# A nanobody against a bacterial Roadblock/LAMTOR2 domain protein

The target is a bacterial Roadblock/LAMTOR2 domain-containing protein. All structures and changes in binding described here come from computation, not experiment.

Target: MNIQKLNGCLEGLRKDLGDGLLASSIVSTDDGQVLVATDRSNTAGATLLNEITASIREGLKTYPVELGQYYYIDVAGNMGILAIPFGDYQWAIVVNKKQVKLGLLLNVVLPNIINAFEDAVVS

Starting nanobody: EVQLVESGGGLVQPGGSLRLSCAASDYIFSFLSTGWYRQAPGKGREFVAAIYYDGFTNYADSVKGRFTISRDNSKNTVYLQMNSLRAEDTAVYYCAARDIDDLARRYWGQGTQVTVSS

Co-folded model of the target and the binder:
Amino acid sequence: MNIQKLNGCLEGLRKDLGDGLLASSIVSTDDGQVLVATDRSNTAGATLLNEITASIREGLKTYPVELGQYYYIDVAGNMGILAIPFGDYQWAIVVNKKQVKLGLLLNVVLPNIINAFEDAVVS
Amino acid sequence: EVQLVESGGGLVQPGGSLRLSCAASDYIFSFLSTGWYRQAPGKGREFVAAIYYDGFTNYADSVKGRFTISRDNSKNTVYLQMNSLRAEDTAVYYCAARDIDDLARRYWGQGTQVTVSS
Repeated sequence: MNIQKLNGCLEGLRKDLGDGLLASSIVSTDDGQVLVATDRSNTAGATLLNEITASIREGLKTYPVELGQYYYIDVAGNMGILAIPFGDYQWAIVVNKKQVKLGLLLNVVLPNIINAFEDAVVS
Repeated sequence: EVQLVESGGGLVQPGGSLRLSCAASDYIFSFLSTGWYRQAPGKGREFVAAIYYDGFTNYADSVKGRFTISRDNSKNTVYLQMNSLRAEDTAVYYCAARDIDDLARRYWGQGTQVTVSS
């Protein structure tokens, strides 16, 4: 796993979402370090999202079920947050809901970027 | 084999200052980042600060404005200047570095104790 492959994920996402992409980062979940980001000065939310993912996983143990490949948070206002945990890493994505329709995001964009992310992490 | 050696820990009064050093056995530009983590008794390890290969710096909210990370590339050394120390800063401080060619690979030092006694 190298910086060029992870930056390739961010570049591919920008191509897919254009101006609808507000922010994106890939972080290590065990120490919270940001590995790559579209804006490294604005990545505090990625660390918080690691804590949210851990809380979701803990909560789901009571059913018991496991978290799948992603979750989405509908934020009040114009933002949506997509989290893609894989291995010891998480891809955090913030979109403008007025420009990025949820159906396009989840059914067209998401499968491609999950495959790219998993390939970048394992290779 | 990469080795990281911390120094500069000790006992200090609240409001005091310490400067931690992390000397790397390999060229410092072999890392994406070099940084500091800390672990207080009974708590998990938490991020404190990092400096990236290109000089970008990142801080935990709890230390912003009080701690400053820097490096001296000629000495392969990263520094953490800790000012306005508080009792809650008491912890073992670990230096860590992430390999630039394999981002899954990290190196850890043995740690240095910082104690802020009130």

Numbering is sequential along each chain, not by an antibody scheme. In the starting design, CDR3 spans the target's N-terminus and acidic D30–D31 loop, CDR1 meets target Q33 and L35, and CDR2 lies against target V34, R40 and S41, with binder D54 forming a salt bridge to R40. Substitutions are always in the binder, and each mutant is made from and compared with the incumbent, the best design so far.

## The charged loops

F56→S + R98→A + R106→S alters CDR2 and CDR3. F56 packs against target R40 and S41, R98 pairs with target D31 and touches Q33 and L35, and R106 pairs with target D30 and D31. Taken together, the substitutions appear to disfavor predicted binding strongly. No reliable pose emerges. Losing both positive charges at the acidic loop is a plausible cause.

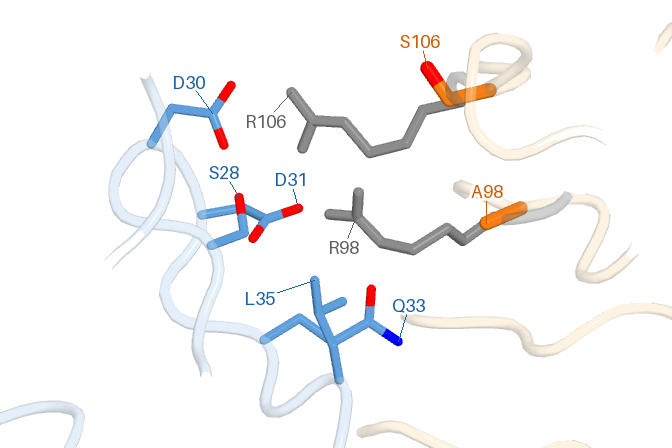
R98→A and R106→S, overlaid on the earlier pose near target D30, D31 and Q33, with old side chains gray, new ones orange and target residues blue. Throughout, dashed lines are the polar contacts of just the one model drawn; the text goes by what most predictions agree on, which may be fewer bonds.

F56→R alone replaces the ring lying on target R40 and S41. With it, predicted affinity falls sharply. The binder's placement becomes uncertain, perhaps because the new arginine repels target R40.

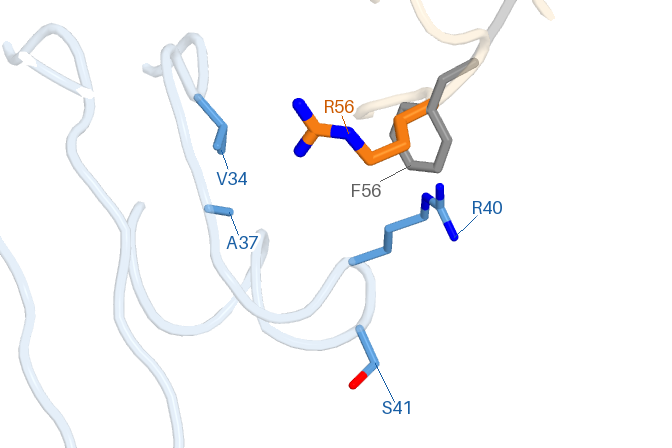
F56→R beside target R40 and S41.

## Around target Q33 and L35

In F29→S + L32→Y + A104→S, CDR1's F29 has no stable contact, L32 rests on target L35, and CDR3's A104 grazes target M1 and Y89. This is likely a better binder, and it becomes the incumbent. Y32 packs against target I3 and L35 and hydrogen-bonds to the L35 backbone, while the serines add no appreciable contact. Binder D102 gains a hydrogen bond to the target M1 backbone, and framework Y37 switches its bond from target D31 to Q33. Tyrosine's reach and hydroxyl may explain the gain, though the substitution is not isolated.

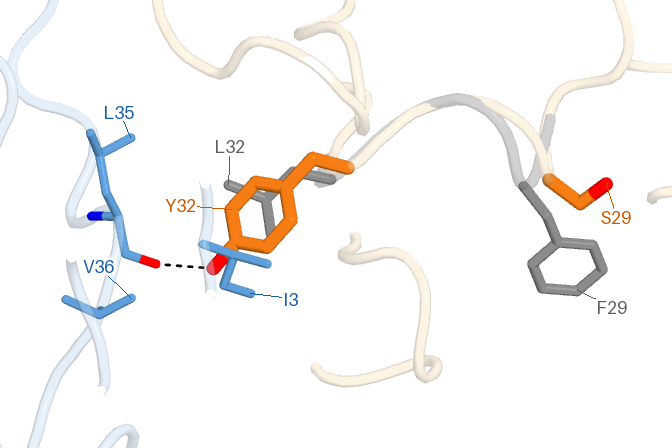
L32→Y and F29→S, with target I3, L35 and V36.

R98→W replaces the CDR3 arginine that pairs with target D31, hydrogen-bonds to Q33 and leans on L35. Predicted binding deteriorates greatly. No dependable complex is found; a rigid, uncharged indole probably fits this largely polar site poorly.

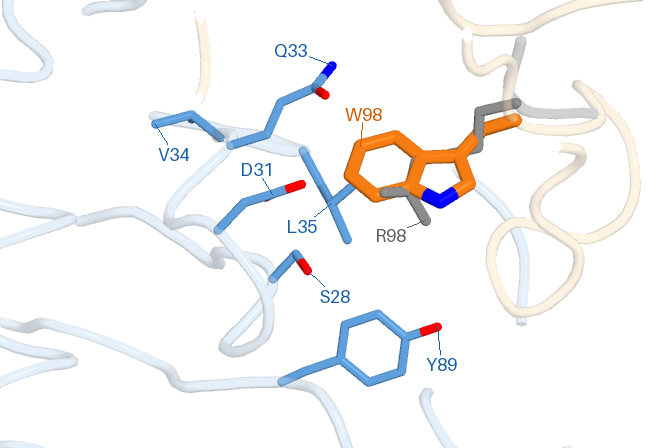
R98→W among target S28, D31, Q33 and L35.

Y32→L + S33→N + S104→G changes the tyrosine on target I3 and L35, the serine hydrogen-bonded to target Q33, and a peripheral CDR3 serine. This binder underperforms the incumbent in the predictions. L32 keeps only the packing on L35, N33 scarcely reaches Q33, and binder Y37 and R98 also lose their bonds to Q33. Either CDR1 change could be responsible.

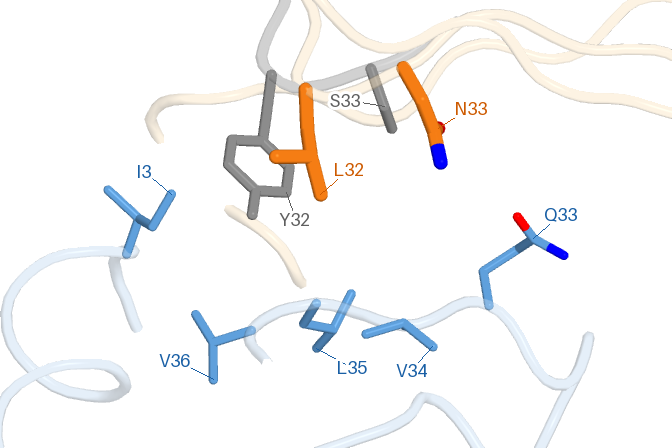
Y32→L and S33→N near target I3, Q33 and L35.

Consider S33→N alone, at the serine bonded to target Q33. Relative to the incumbent, predicted affinity is lowered. Asparagine only brushes Q33, suggesting that its amide is poorly placed either to bond or to pack.

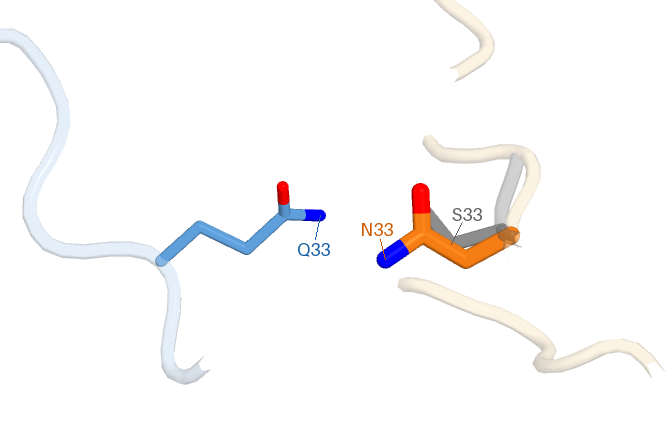
S33→N facing target Q33.

## The R40–S41 loop

F56→Q puts a neutral amide in place of the ring on target R40 and S41. On its own, it appears binding-neutral in the model and is not retained. Q56 still packs on both and hydrogen-bonds to R40, onto which binder Y52 now packs. An aromatic ring seems unnecessary here.

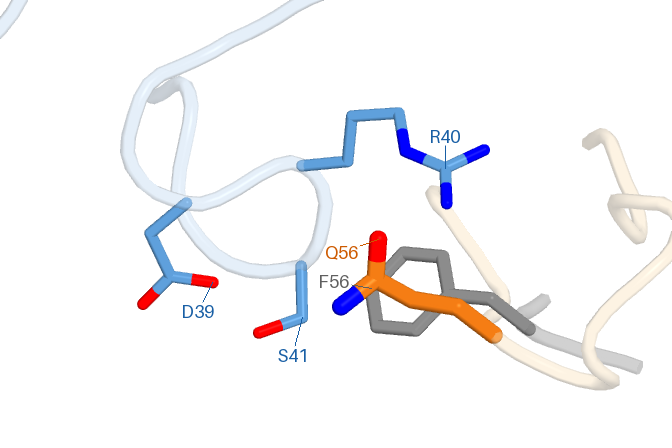
F56→Q with target R40 and S41.

S29→D + S33→V + F56→S changes a noncontacting residue and the partners of target Q33 and R40–S41. Predicted affinity stays about where it was, and the incumbent stands. D29 remains out of contact, V33 packs on Q33, and binder S56 and Y32 hydrogen-bond to R40. Binder R98 loses its salt bridge to target D31, so gains and losses may cancel.

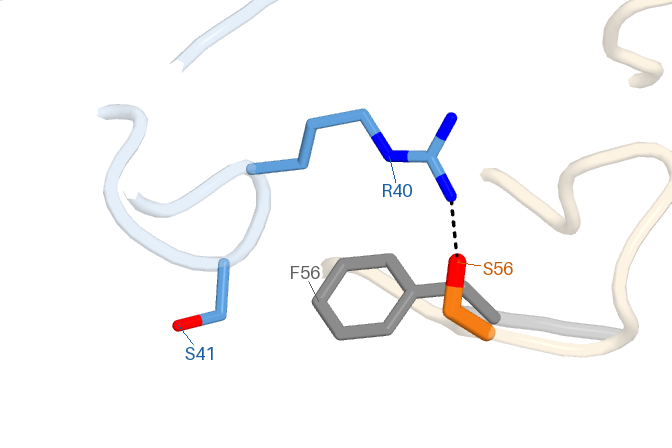
F56→S beside target R40 and S41.

## CDR3 at the N-terminus and acidic loop

In I100→M + L103→A + S104→L, I100 has no lasting contact, L103 packs on target I3 and shares a backbone hydrogen bond with M1, and S104 skims target M1 and Y89. The mutant is likely a much poorer binder. Its pose is unresolved. Shortening L103 may remove a hydrophobic anchor, but the other substitutions could contribute.

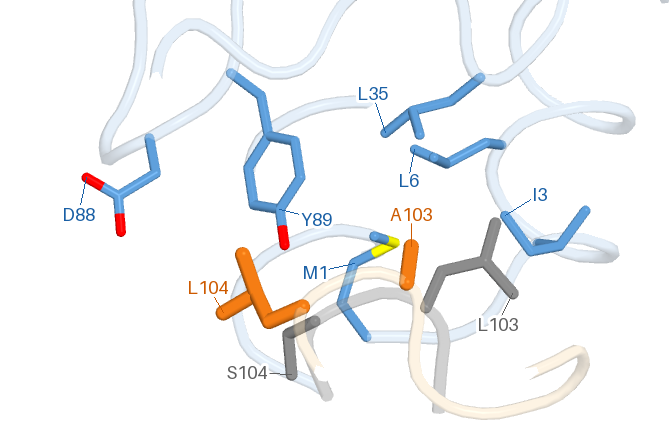
L103→A and S104→L near target M1, I3 and Y89.

R106→Y replaces the arginine bridging target D30 and D31. Predicted binding deteriorates steeply. Tyrosine manages a hydrogen bond to D31, apparently a poor substitute for a positive charge between neighboring carboxylates.

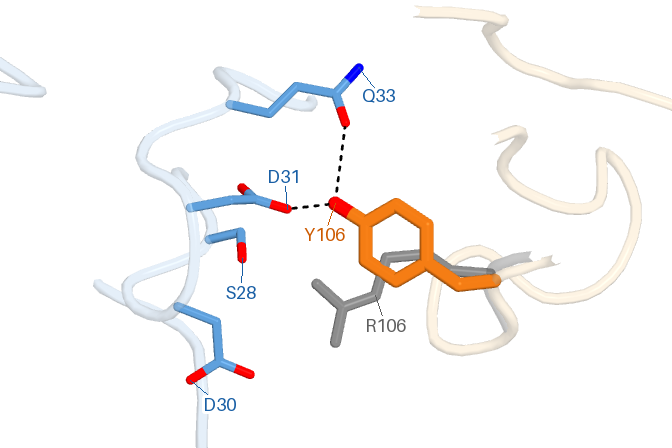
R106→Y at target D30 and D31.

S33→G + F56→Y + L103→F alters the residues facing target Q33, R40–S41 and M1–I3, respectively. This binder is predicted to underperform the incumbent by a wide margin. Yet F103 packs broadly on target M1, N2, I3, L6 and L35, and Y56 bonds to the R40 and S41 backbone. G33 hardly meets Q33, and the bonds from binder Y37 to Q33 and D102 to M1 disappear. The contacts do not readily explain so large a decline.

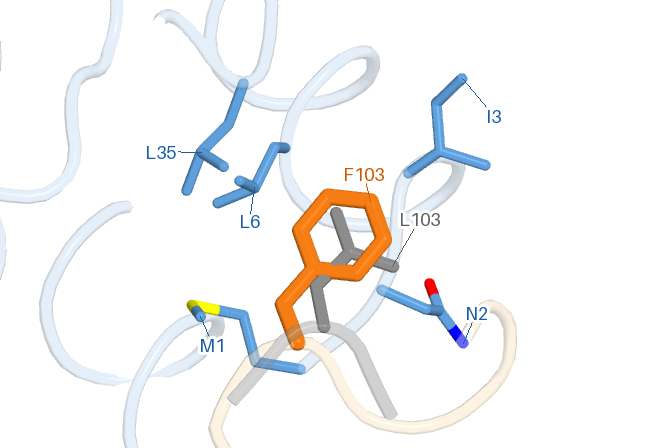
L103→F against target M1, N2, I3, L6 and L35.

## The Q33–V34 segment and its flanks

Consider S33→T + Y53→H + F56→S, where S33 bonds to target Q33, Y53 has no regular partner, and F56 covers target R40 and S41. Predicted affinity is neither raised nor lowered appreciably, so the incumbent remains. T33 keeps the hydrogen bond and adds packing, H53 stays uninvolved, and S56 bonds to R40. A small polar residue again seems tolerated at position 56.

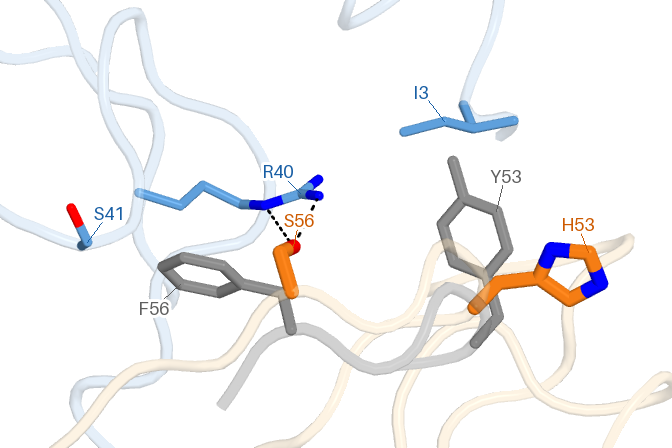
F56→S and Y53→H, with target I3, R40 and S41.

Y52→F + D102→G + S104→N changes CDR2's Y52, bonded to the target V34 backbone, D102, bonded to the target M1 backbone, and the marginal S104. The combination appears to disfavor modelled binding. All the new residues touch the target only faintly. Losing those hydrogen bonds probably outweighs new contacts from binder N58 and Y59 to target T43.

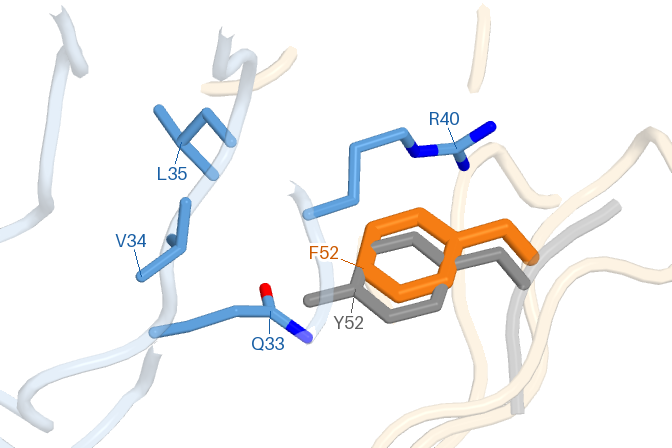
Y52→F near target Q33, V34, L35 and R40.

S33→N + T34→I + S104→L replaces the serine bonded to target Q33, its noncontacting CDR1 neighbor, and the serine near target M1 and Y89. Predicted affinity falls markedly. L104 packs on target D88 and Y89, but neither N33 nor I34 holds a contact, and the bonds from binder Y37 and R98 to Q33 and D102 to M1 vanish. S33→N, unfavorable alone, probably accounts for part of this.

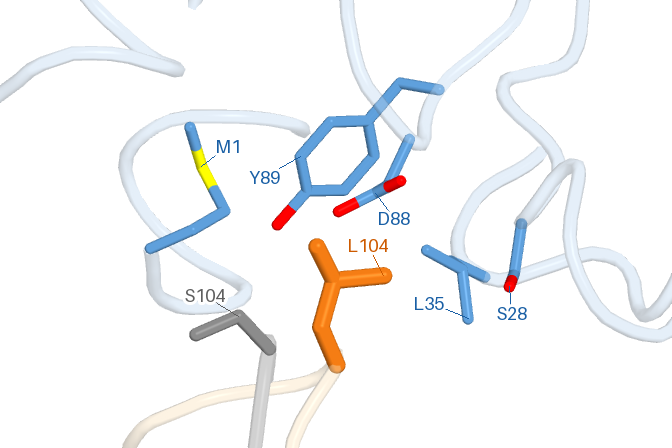
S104→L with target M1, D88 and Y89.

S33→V alone removes the hydroxyl that bonds to target Q33. This is likely a better binder, and it becomes the incumbent. Valine packs on Q33, which gains a hydrogen bond from binder Y52 and loses that from R98. Y52 also packs on target R40, and framework F47 on target T43. A compact nonpolar group may fit against the glutamine while neighbors satisfy its amide.

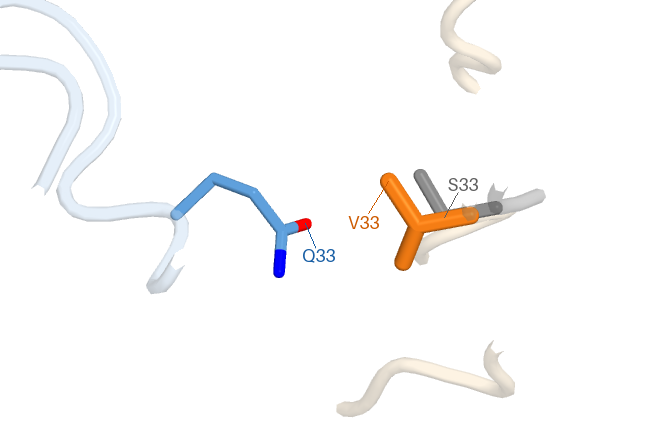
S33→V against target Q33.

In Y52→F + D101→L + D102→F, Y52 bonds to target Q33 and the V34 backbone and packs on R40, D101 lightly touches target M1 and N2, and D102 bonds to the M1 backbone. Predicted binding deteriorates severely. The model cannot place the binder with confidence, plausibly because the nonpolar replacements cannot make these hydrogen bonds.

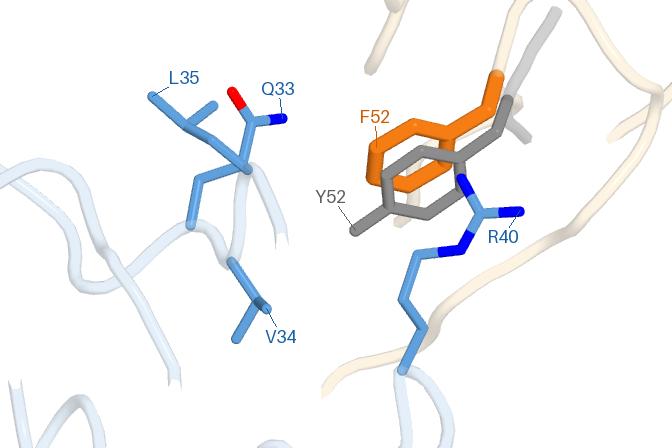
Y52→F beside target Q33, V34 and R40.

Y52→F + D101→Y + R106→D changes the same tyrosine, the aspartate skirting target M1 and N2, and the arginine paired with target D30 and D31. This binder falls far short of the incumbent in the predictions. No credible pose results. D106 would face like charges, probably compounding the loss of Y52's hydroxyl.

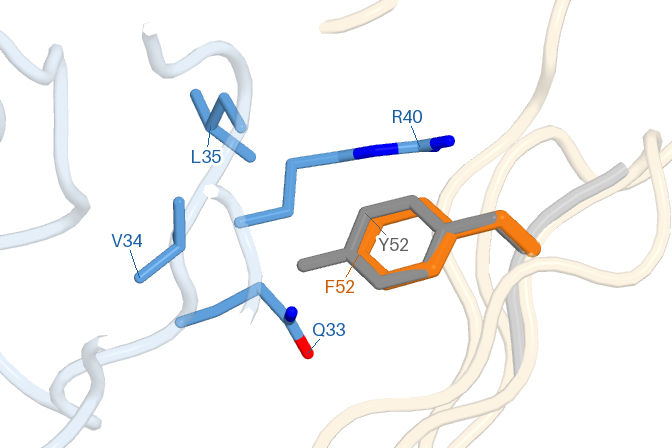
Y52→F, overlaid on the earlier pose near target Q33, V34 and R40.

## The interface as a whole

The best design carries F29→S + L32→Y + S33→V + A104→S. It is predicted to bind far better than the start, with a confidently modelled interface.

Final nanobody: EVQLVESGGGLVQPGGSLRLSCAASDYISSFYVTGWYRQAPGKGREFVAAIYYDGFTNYADSVKGRFTISRDNSKNTVYLQMNSLRAEDTAVYYCAARDIDDLSRRYWGQGTQVTVSS

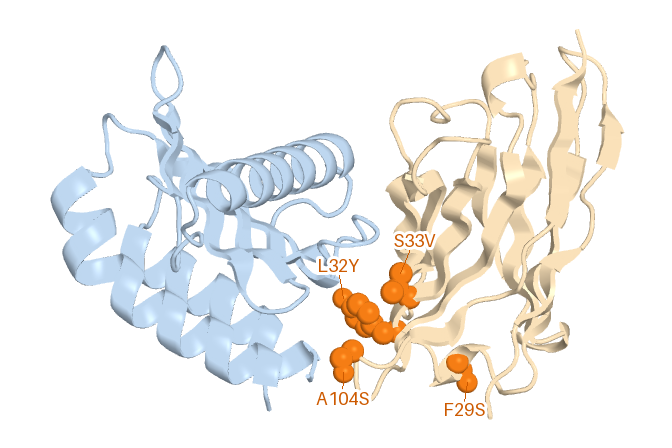
The final complex, with the target pale blue, the binder pale orange and side chains differing from the start as orange spheres.

The predictions favor arginine at binder positions 98 and 106, facing the target's acidic loop; an aromatic replacement at either is very costly. At position 33 they favor valine against target Q33 over serine, and disfavor asparagine. Position 56 accepts phenylalanine, glutamine and, in combination, serine, but arginine beside target R40 is to be avoided.

With support only from combined substitutions, the predictions also favor Y32 across target I3 and L35, Y52 with its hydroxyl serving Q33 and the V34 backbone, and D102 and L103 at the target's N-terminus. Binder D54 keeps its salt bridge to R40 but is never varied. Bulkier hydrophobic residues at binder positions 103 and 104 add packing yet occur only in much poorer mutants, so extra contact is not in itself a sign of stronger predicted binding.